# Substitutions in a helical minibinder against a YhaV family toxin

A protein surface rich in charged and polar groups is an awkward thing to bind. Water already satisfies those groups, so a binder must replace the hydrogen bonds it disrupts while covering whatever nonpolar surface lies between them. This was the problem posed to a 63-residue minibinder by its target, a type II toxin-antitoxin system YhaV family toxin from a Gemmatimonadota bacterium.

Target sequence: MPRSRKPPPAPERNGWRLYAWTEFARQLAALRSEVEELRRRDPSTYERHPKTKLLAAVRRLILEVIPRDPGAEEFRQGSTLGPAHRHWFRAKFSQRFRLFYRFHSARKIIIYTWMNDESTLRKHGSKRDPYSLFRTMIERGTPPSDFDDLLRQSGSLNLPD

Starting binder sequence: MRRLTRRERENARAHYEFWRDQAEQYARSLASGRLSPGSRRLVEQAYAEALRYVRKYERKLAR

Structure prediction before any mutation:
């Protein structure tokens, strides 16, 4: 696939345009592939599989819940990522999963950036802890801290039915 | 206490339903008997937090 292929226009939910940073787009595509494989192998039971439920929760969060109020109290991490990173938000879901994002109120843009997987489920003080991992990524500049740089590294959110 | 607009009510309902569904998932996990003690404590914390948000949005929707 050409790297410069333009994505379709960003979907809009509750007045917000929705984007995915390149790593979140990869994670979402991989999760969708896993669920499709489960469906092919066992169409009568795949809906009960934890990965299918995870995809459903992620889809609902990013298309419906977060765009209704991206700055809601329950999404504020405060200084958990460090005092310089208070502009990052995250949704807690499905026990120990965290989905990190940023938004720009004046431009009405949300950018979903990264979520942990089962190997990075929250453990207090661990290097595998999702907050520790994401802080390390931010401090290395991937994702970039600048909103426009982050947006340039992001494409339209793609979640076909 | 002022009434919610239609949009405010729709937003609150979406959040309420999300947190209600999360709380139900956590309650089932806690009832399963399959959690290690460490995992159980984390799920108990997540459950209590989800219930707090369920109550928050229940109060909003009562306006």
């Amino acid at each position: 696939m050409p790297r410069s292929r333009k994505p379709p226009p960003a979907p809009e939910r509750n007045g917000w345009r929705l984007y995915a940073w390149t790593e979140f787009a990869r994670q979402l595509a991989a999760l969708r592939s896993e669920v499709e494989e489960l469906r092919r192998r066992d169409p009568s039971t795949y809906e009960r599989h934890p990965k299918t439920k995870l995809l459903a929760a992620v889809r609902r969060l990013i298309l419906e819940v977060i765009p209704r109020d991206p700055g809601a109290e329950e999404f504020r991490q405060g200084s958990t990522l460090g005092p310089a990173h208070r502009h990052w938000f995250r949704a807690k879901f499905s026990q120990r999963f965290r989905l990190f994002y940023r938004f720009h109120s004046a431009r009405k843009i949300i950018i979903y950036t990264w979520m942990n997987d089962e190997s990075t489920l929250r453990k207090h003080g661990s290097k595998r802890d999702p907050y520790s991992l994401f802080r390390t990524m931010i401090e290395r500049g991937t994702p970039p801290s600048d909103f426009d740089d982050l947006l340039r590294q992001s494409g339209s959110l793609n979640l076909p039915d | 206490m002022r009434r919610l607009t239609r949009r405010e009510r729709e937003n609150a309902r979406a959040h309420y339903e999300f947190w209600r569904d999360q709380a139900e998932q956590y309650a089932r996990s806690l009832a399963s008997g399959r959690l290690s003690p460490g995992s159980r404590r984390l799920v108990e914390q997540a459950y209590a937090e989800a219930l707090r948000y369920v109550r928050k949005y229940e109060r909003k929707l009562a306006r």

All structures, and all gains or losses in binding, were computed rather than measured. Each step altered the working design, meaning the best design up to that point. Residues belong to the binder unless identified as the target's.

## Step 1: Y53E

The Y53E variant was predicted to bind far more weakly than the starting design. Y53, on helix 2, had rested against target E74, and without it the binder could not be placed reliably. Glutamate removed an aromatic surface and probably set one negative charge against another.

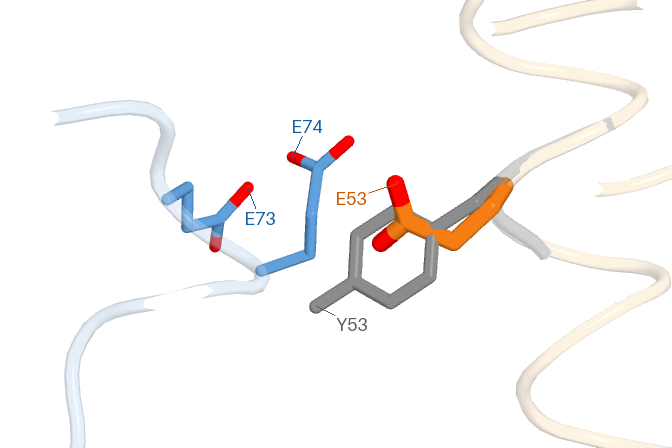
Y53E overlaid on the earlier pose near target E73 and E74, with the old side chain gray, the new one orange and target residues blue. These views use one predicted model apiece and draw its polar contacts as dashes; the discussion ignores those that don't recur across predictions.

## Step 2: Q22F

According to the structural model, Q22F greatly decreased binding. Q22, on helix 1, had lain against target F93 and hydrogen-bonded to the backbone of target S94. The variant's position was uncertain, but phenylalanine cannot make that bond, and its ring may have been too bulky.

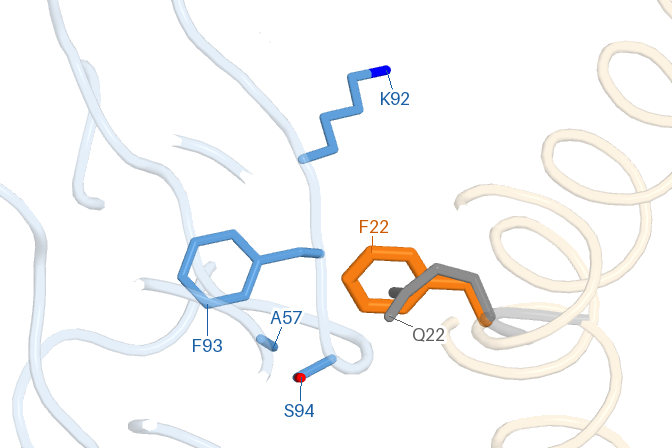
Q22F overlaid on the earlier pose near target A57, K92, F93 and S94.

## Step 3: D21Q

D21Q was predicted to leave the binder much less able to bind. D21, on helix 1, had formed a salt bridge with target R60, and no convincing complex emerged with glutamine. An amide can still hydrogen-bond, so the loss suggested that the charge itself mattered.

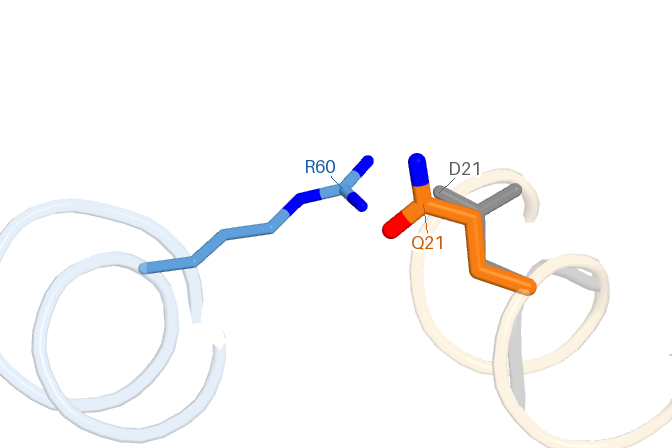
D21Q overlaid on the earlier pose beside target R60.

## Step 4: Q22L

Benchmarked against the working design, Q22L ranked far lower for predicted binding. Leucine is close to glutamine in size, yet it too left the binding arrangement unresolved. The missing hydrogen bond to the backbone of target S94 therefore seemed a better explanation for both replacements than bulk alone.

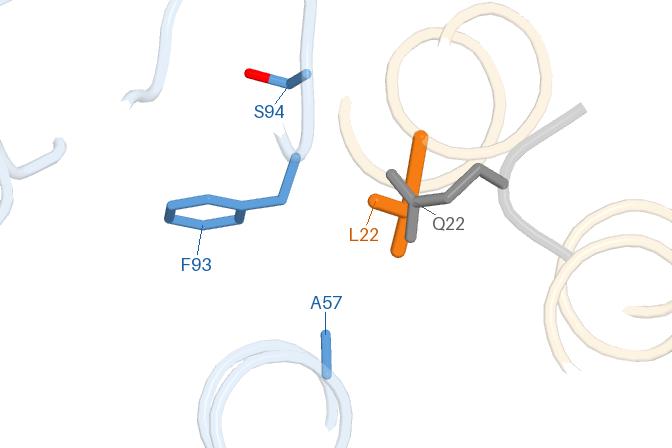
Q22L with target A57, F93 and S94.

## Step 5: R7K/D21P/L42I

The R7K/D21P/L42I variant probably bound far less strongly, judging by the model, which gave it no dependable placement. R7, on helix 1, had hydrogen-bonded to target N14, while L42, on helix 2, had grazed target R96 and R122. Proline was a likely culprit, since it removed the charge facing target R60 and tends to break helices, but its effect was not isolated.

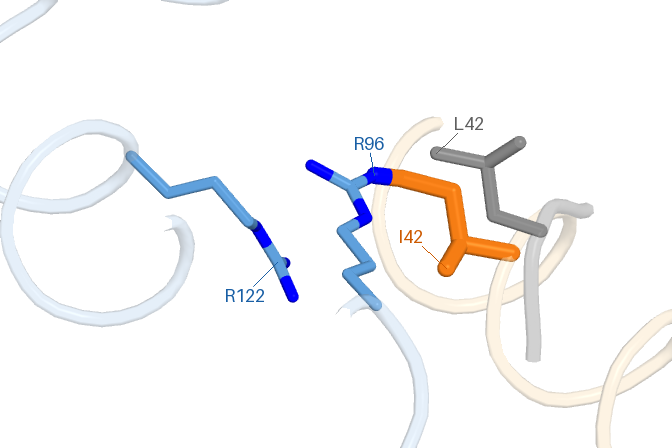
L42I, one of this step's substitutions, with target R96 and R122.

## Step 6: N11W

Compared with the working design, N11W was computed to bind much more weakly. N11, on helix 1, had nestled against target R68, hydrogen-bonding to both its backbone and its side chain. The variant did not settle into a clear pose, perhaps because tryptophan could neither fit there nor reproduce the amide's bonds.

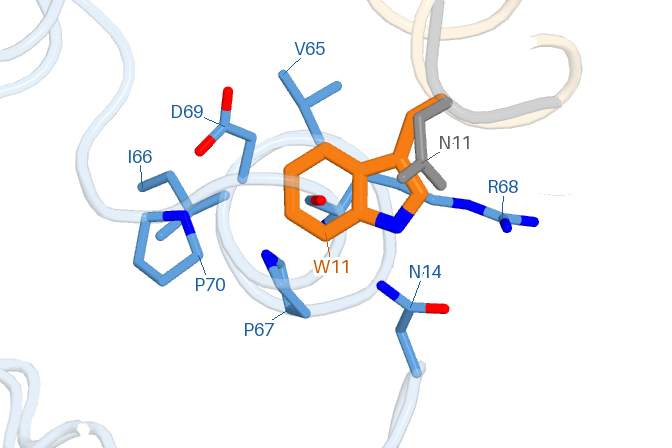
N11W overlaid on the earlier pose near target N14 and the target stretch from V65 to P70.

## Step 7: E17K

In the model, E17K sharply decreased binding. E17, on helix 1, had only brushed target R60, yet reversing its charge left no trustworthy complex. Electrostatic forces reach beyond direct contact, so repulsion between lysine and that arginine was a plausible cause. The starting sequence remained the working design.

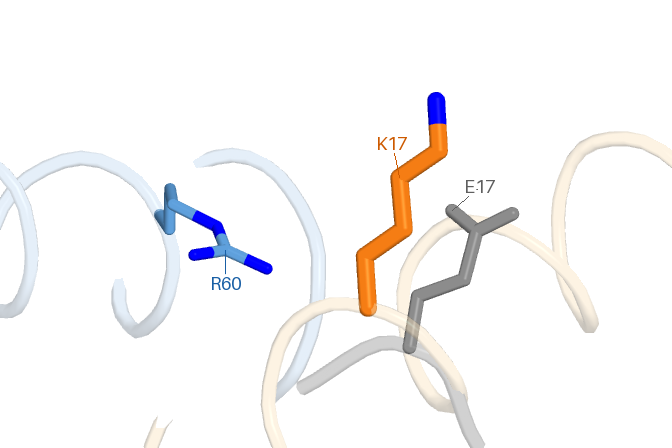
E17K beside target R60.

## Step 8: Q25E

Q25E was predicted to leave the binder better able to bind, and it entered the working design. Q25, on helix 1, had packed against target S94, whereas E25 only skimmed target S94 and Q95. These contacts did not explain the gain, although extra negative charge may have suited a site rich in arginine and lysine.

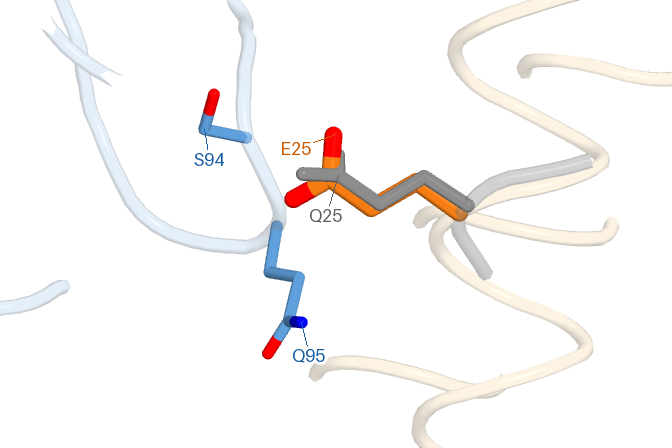
Q25E with target S94 and Q95.

## Step 9: N11K/F18W/L42I

Set against the new working design, N11K/F18W/L42I ranked far lower for computed binding. F18, on helix 1, had covered target R60, L61 and V65, and tryptophan may have overfilled that space. Lysine also put a positive charge where N11 had bonded to target R68. With no reliable structure and several substitutions together, the blame could not be assigned.

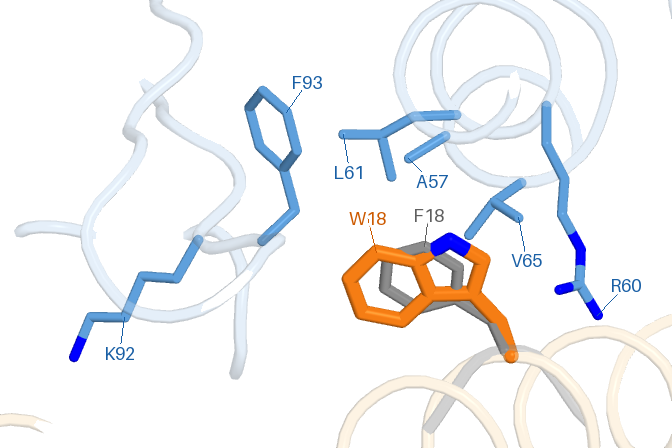
F18W overlaid on the earlier pose near target residues including R60, L61, V65 and F93.

## Step 10: E17D/E49D/K56A

The E17D/E49D/K56A variant was expected to bind far less strongly. The backbone of E17 had hydrogen-bonded to target R60 in the working design, but D17 made only glancing contact. On helix 2, the shorter D49 kept the salt bridge to target K92 while losing the packing against it, and A56 gave up the salt bridges to target E73 and E74. Any of these losses could have contributed.

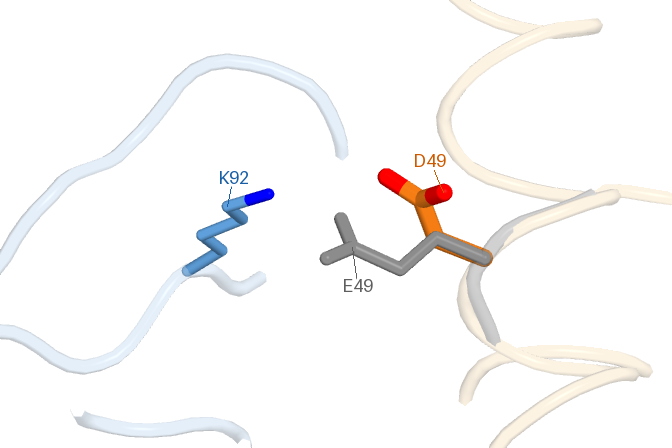
E49D, one of this step's substitutions, beside target K92.

## Step 11: N11S

Relative to the working design, N11S gave much weaker predicted binding. Serine is small and polar, so crowding was an unlikely reason for the variant's ill-defined position. More probably, its short hydroxyl side chain could not replace the amide's hydrogen bonds and packing with target R68.

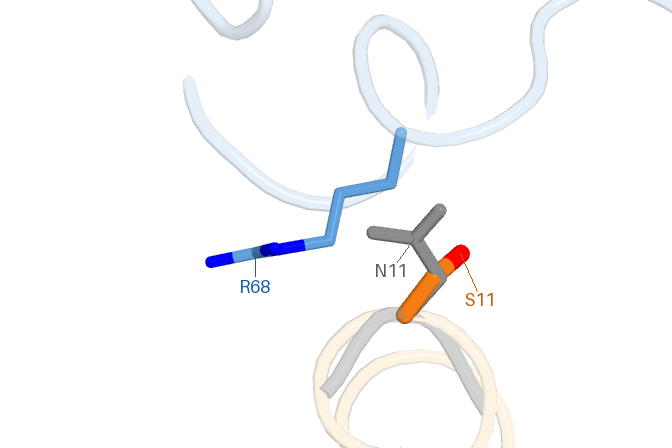
N11S overlaid on the earlier pose beside target R68.

## Step 12: Y57I

The structural model indicated that Y57I greatly decreased binding. Y57, on helix 2, had both leaned on target E74 and hydrogen-bonded to it. Isoleucine offers neither a flat ring nor a hydroxyl, which may explain why no credible pose was found.

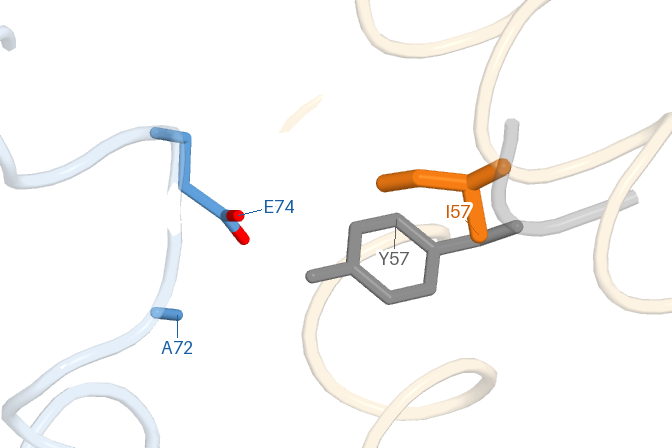
Y57I with target A72 and E74.

## Step 13: L42I

L42I alone was predicted to make the binder better able to bind, and it was carried forward. L42 had scarcely reached target R96, whereas I42 packed against it. Moving the side chain's branch point apparently improved the fit without adding volume. This suggested that the losses in steps 5 and 9 came from the accompanying substitutions.

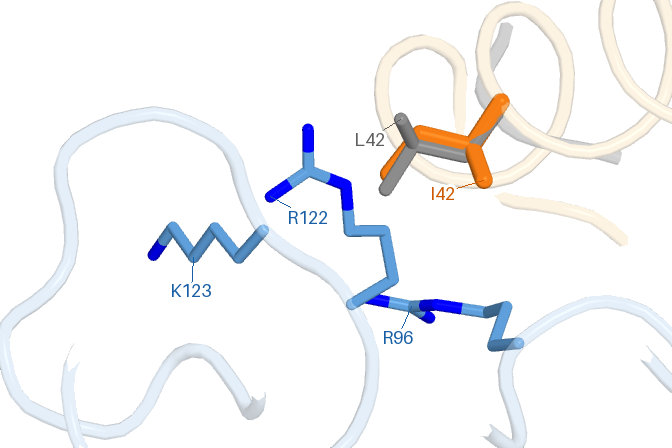
L42I with target R96, R122 and K123.

## Step 14: R7E/H15F/S39A

Benchmarked against the working design, R7E/H15F/S39A ranked higher for predicted binding and replaced it. H15, on helix 1, had packed against target V65 and F75 and hydrogen-bonded to target E74 and the backbone of target V65. F15 traded those bonds for broader packing across target V65, R68, D69, A72, E74 and F75.

Position 7 by now had no lasting target contact as either arginine or glutamate. A39, on helix 2, lost serine's hydrogen bond to target R96 and kept only a light touch. Elsewhere, E25 gained a hydrogen bond to target Q95, and F18 stopped packing against target R60. The wider nonpolar contact of F15 was an attractive explanation, but none of these substitutions was tested alone.

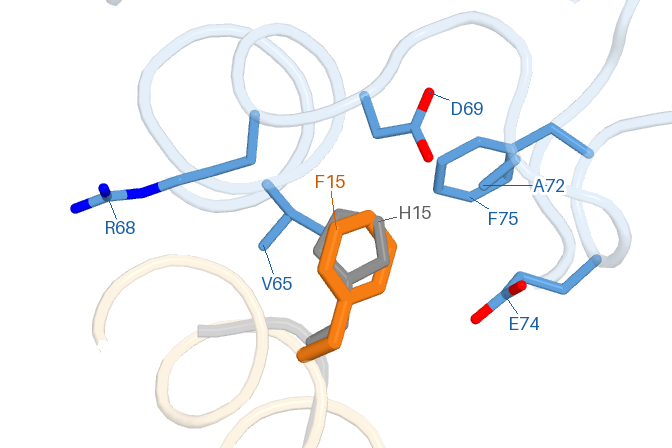
H15F, one of this step's substitutions, among target V65, R68, D69, A72, E74 and F75.

## Step 15: N11S

Made in the updated working design, the N11S variant was again expected to bind far less strongly. N11 had no longer been bonded to the backbone of target R68, but had kept its packing and side-chain hydrogen bond there. Serine once more left the complex uncertain, suggesting that the intervening gains had not made asparagine dispensable.

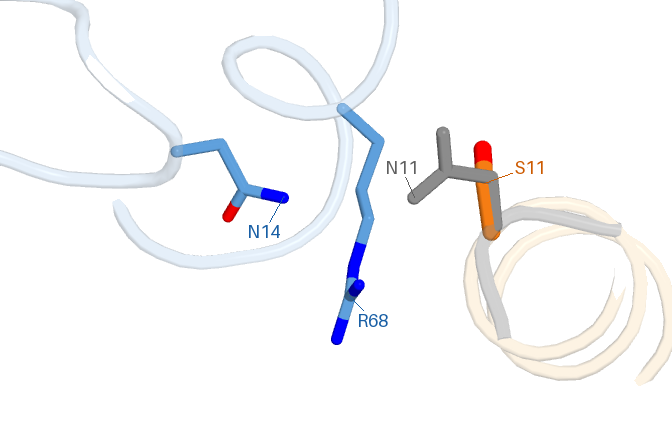
N11S overlaid on the earlier pose near target N14 and R68.

## Step 16: Y47R

Y47R was predicted to bind more weakly than the working design. Neither side chain at this helix 2 position made persistent contact with the target, so contacts did not explain the decline. An effect on the binder's own packing or overall charge was possible.

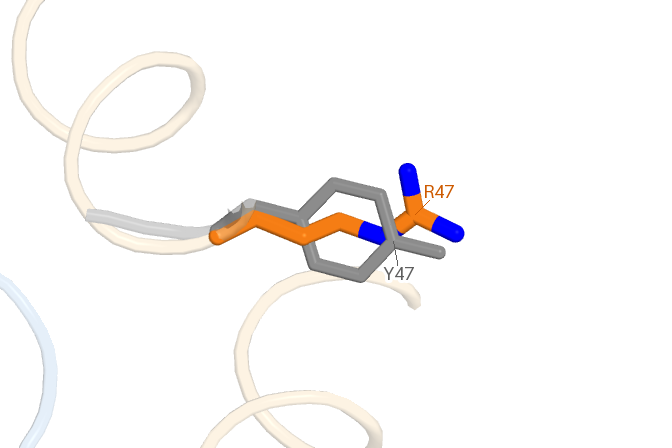
Y47R, with no target residue close enough to be drawn.

## Step 17: Y57N

According to the model, Y57N greatly decreased binding. N57 hardly reached target E74, losing tyrosine's packing and hydrogen bond. W19, on helix 1, also lost its hydrogen bond to that glutamate, although F18 regained contact with target R60. Together with Y57I, this implied that the position needed tyrosine's combination of reach, ring and hydroxyl.

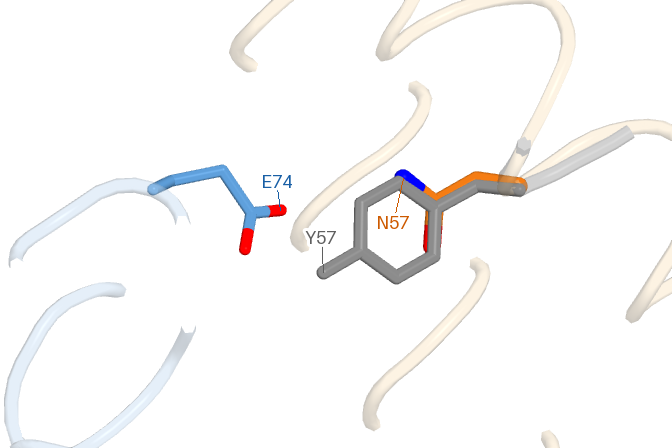
Y57N beside target E74.

## The final design: R7E/H15F/Q25E/S39A/L42I

The best design overall emerged from step 14 and retained the substitutions from steps 8 and 13. It ranked far above the starting design for predicted binding, and its interface was modelled with confidence.

Final binder sequence: MRRLTREERENARAFYEFWRDQAEEYARSLASGRLSPGARRIVEQAYAEALRYVRKYERKLAR

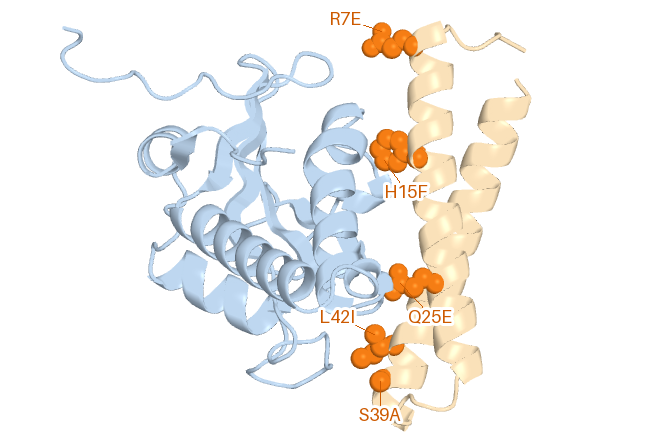
The whole final complex, with the target pale blue, the binder pale orange and the side chains that differ from the start shown as orange spheres.

## What this target wants from a binder

Along helix 1, the predictions favored aromatic packing flanked by well-matched polar groups. F15 and F18 covered the patch around target L61, V65 and F75. The amide of N11 engaged target R68, the acid of D21 paired with target R60, and the amide of Q22 reached the backbone of target S94. E25, Y26 and S29 hydrogen-bonded to the target loop at Q95, though the last two were never varied.

Along helix 2, the predictions favored tyrosines at 53 and 57, which surrounded target E74 together with K56 and the W19 of helix 1. E49 paired with target K92, although it and K56 were changed only in combination. Isoleucine was preferred to leucine at 42, and in the final model it lay against target R122 and H124.

The predictions argued against nonpolar replacements for Q22, tryptophan or serine in place of N11, shorter side chains at 57, and arginine at 47. They also disfavored neutralizing or reversing the acids near target R60 and placing an acid against target E74. Overall, they favored extending the packing while keeping the central amides, tyrosines and charge pairs in place.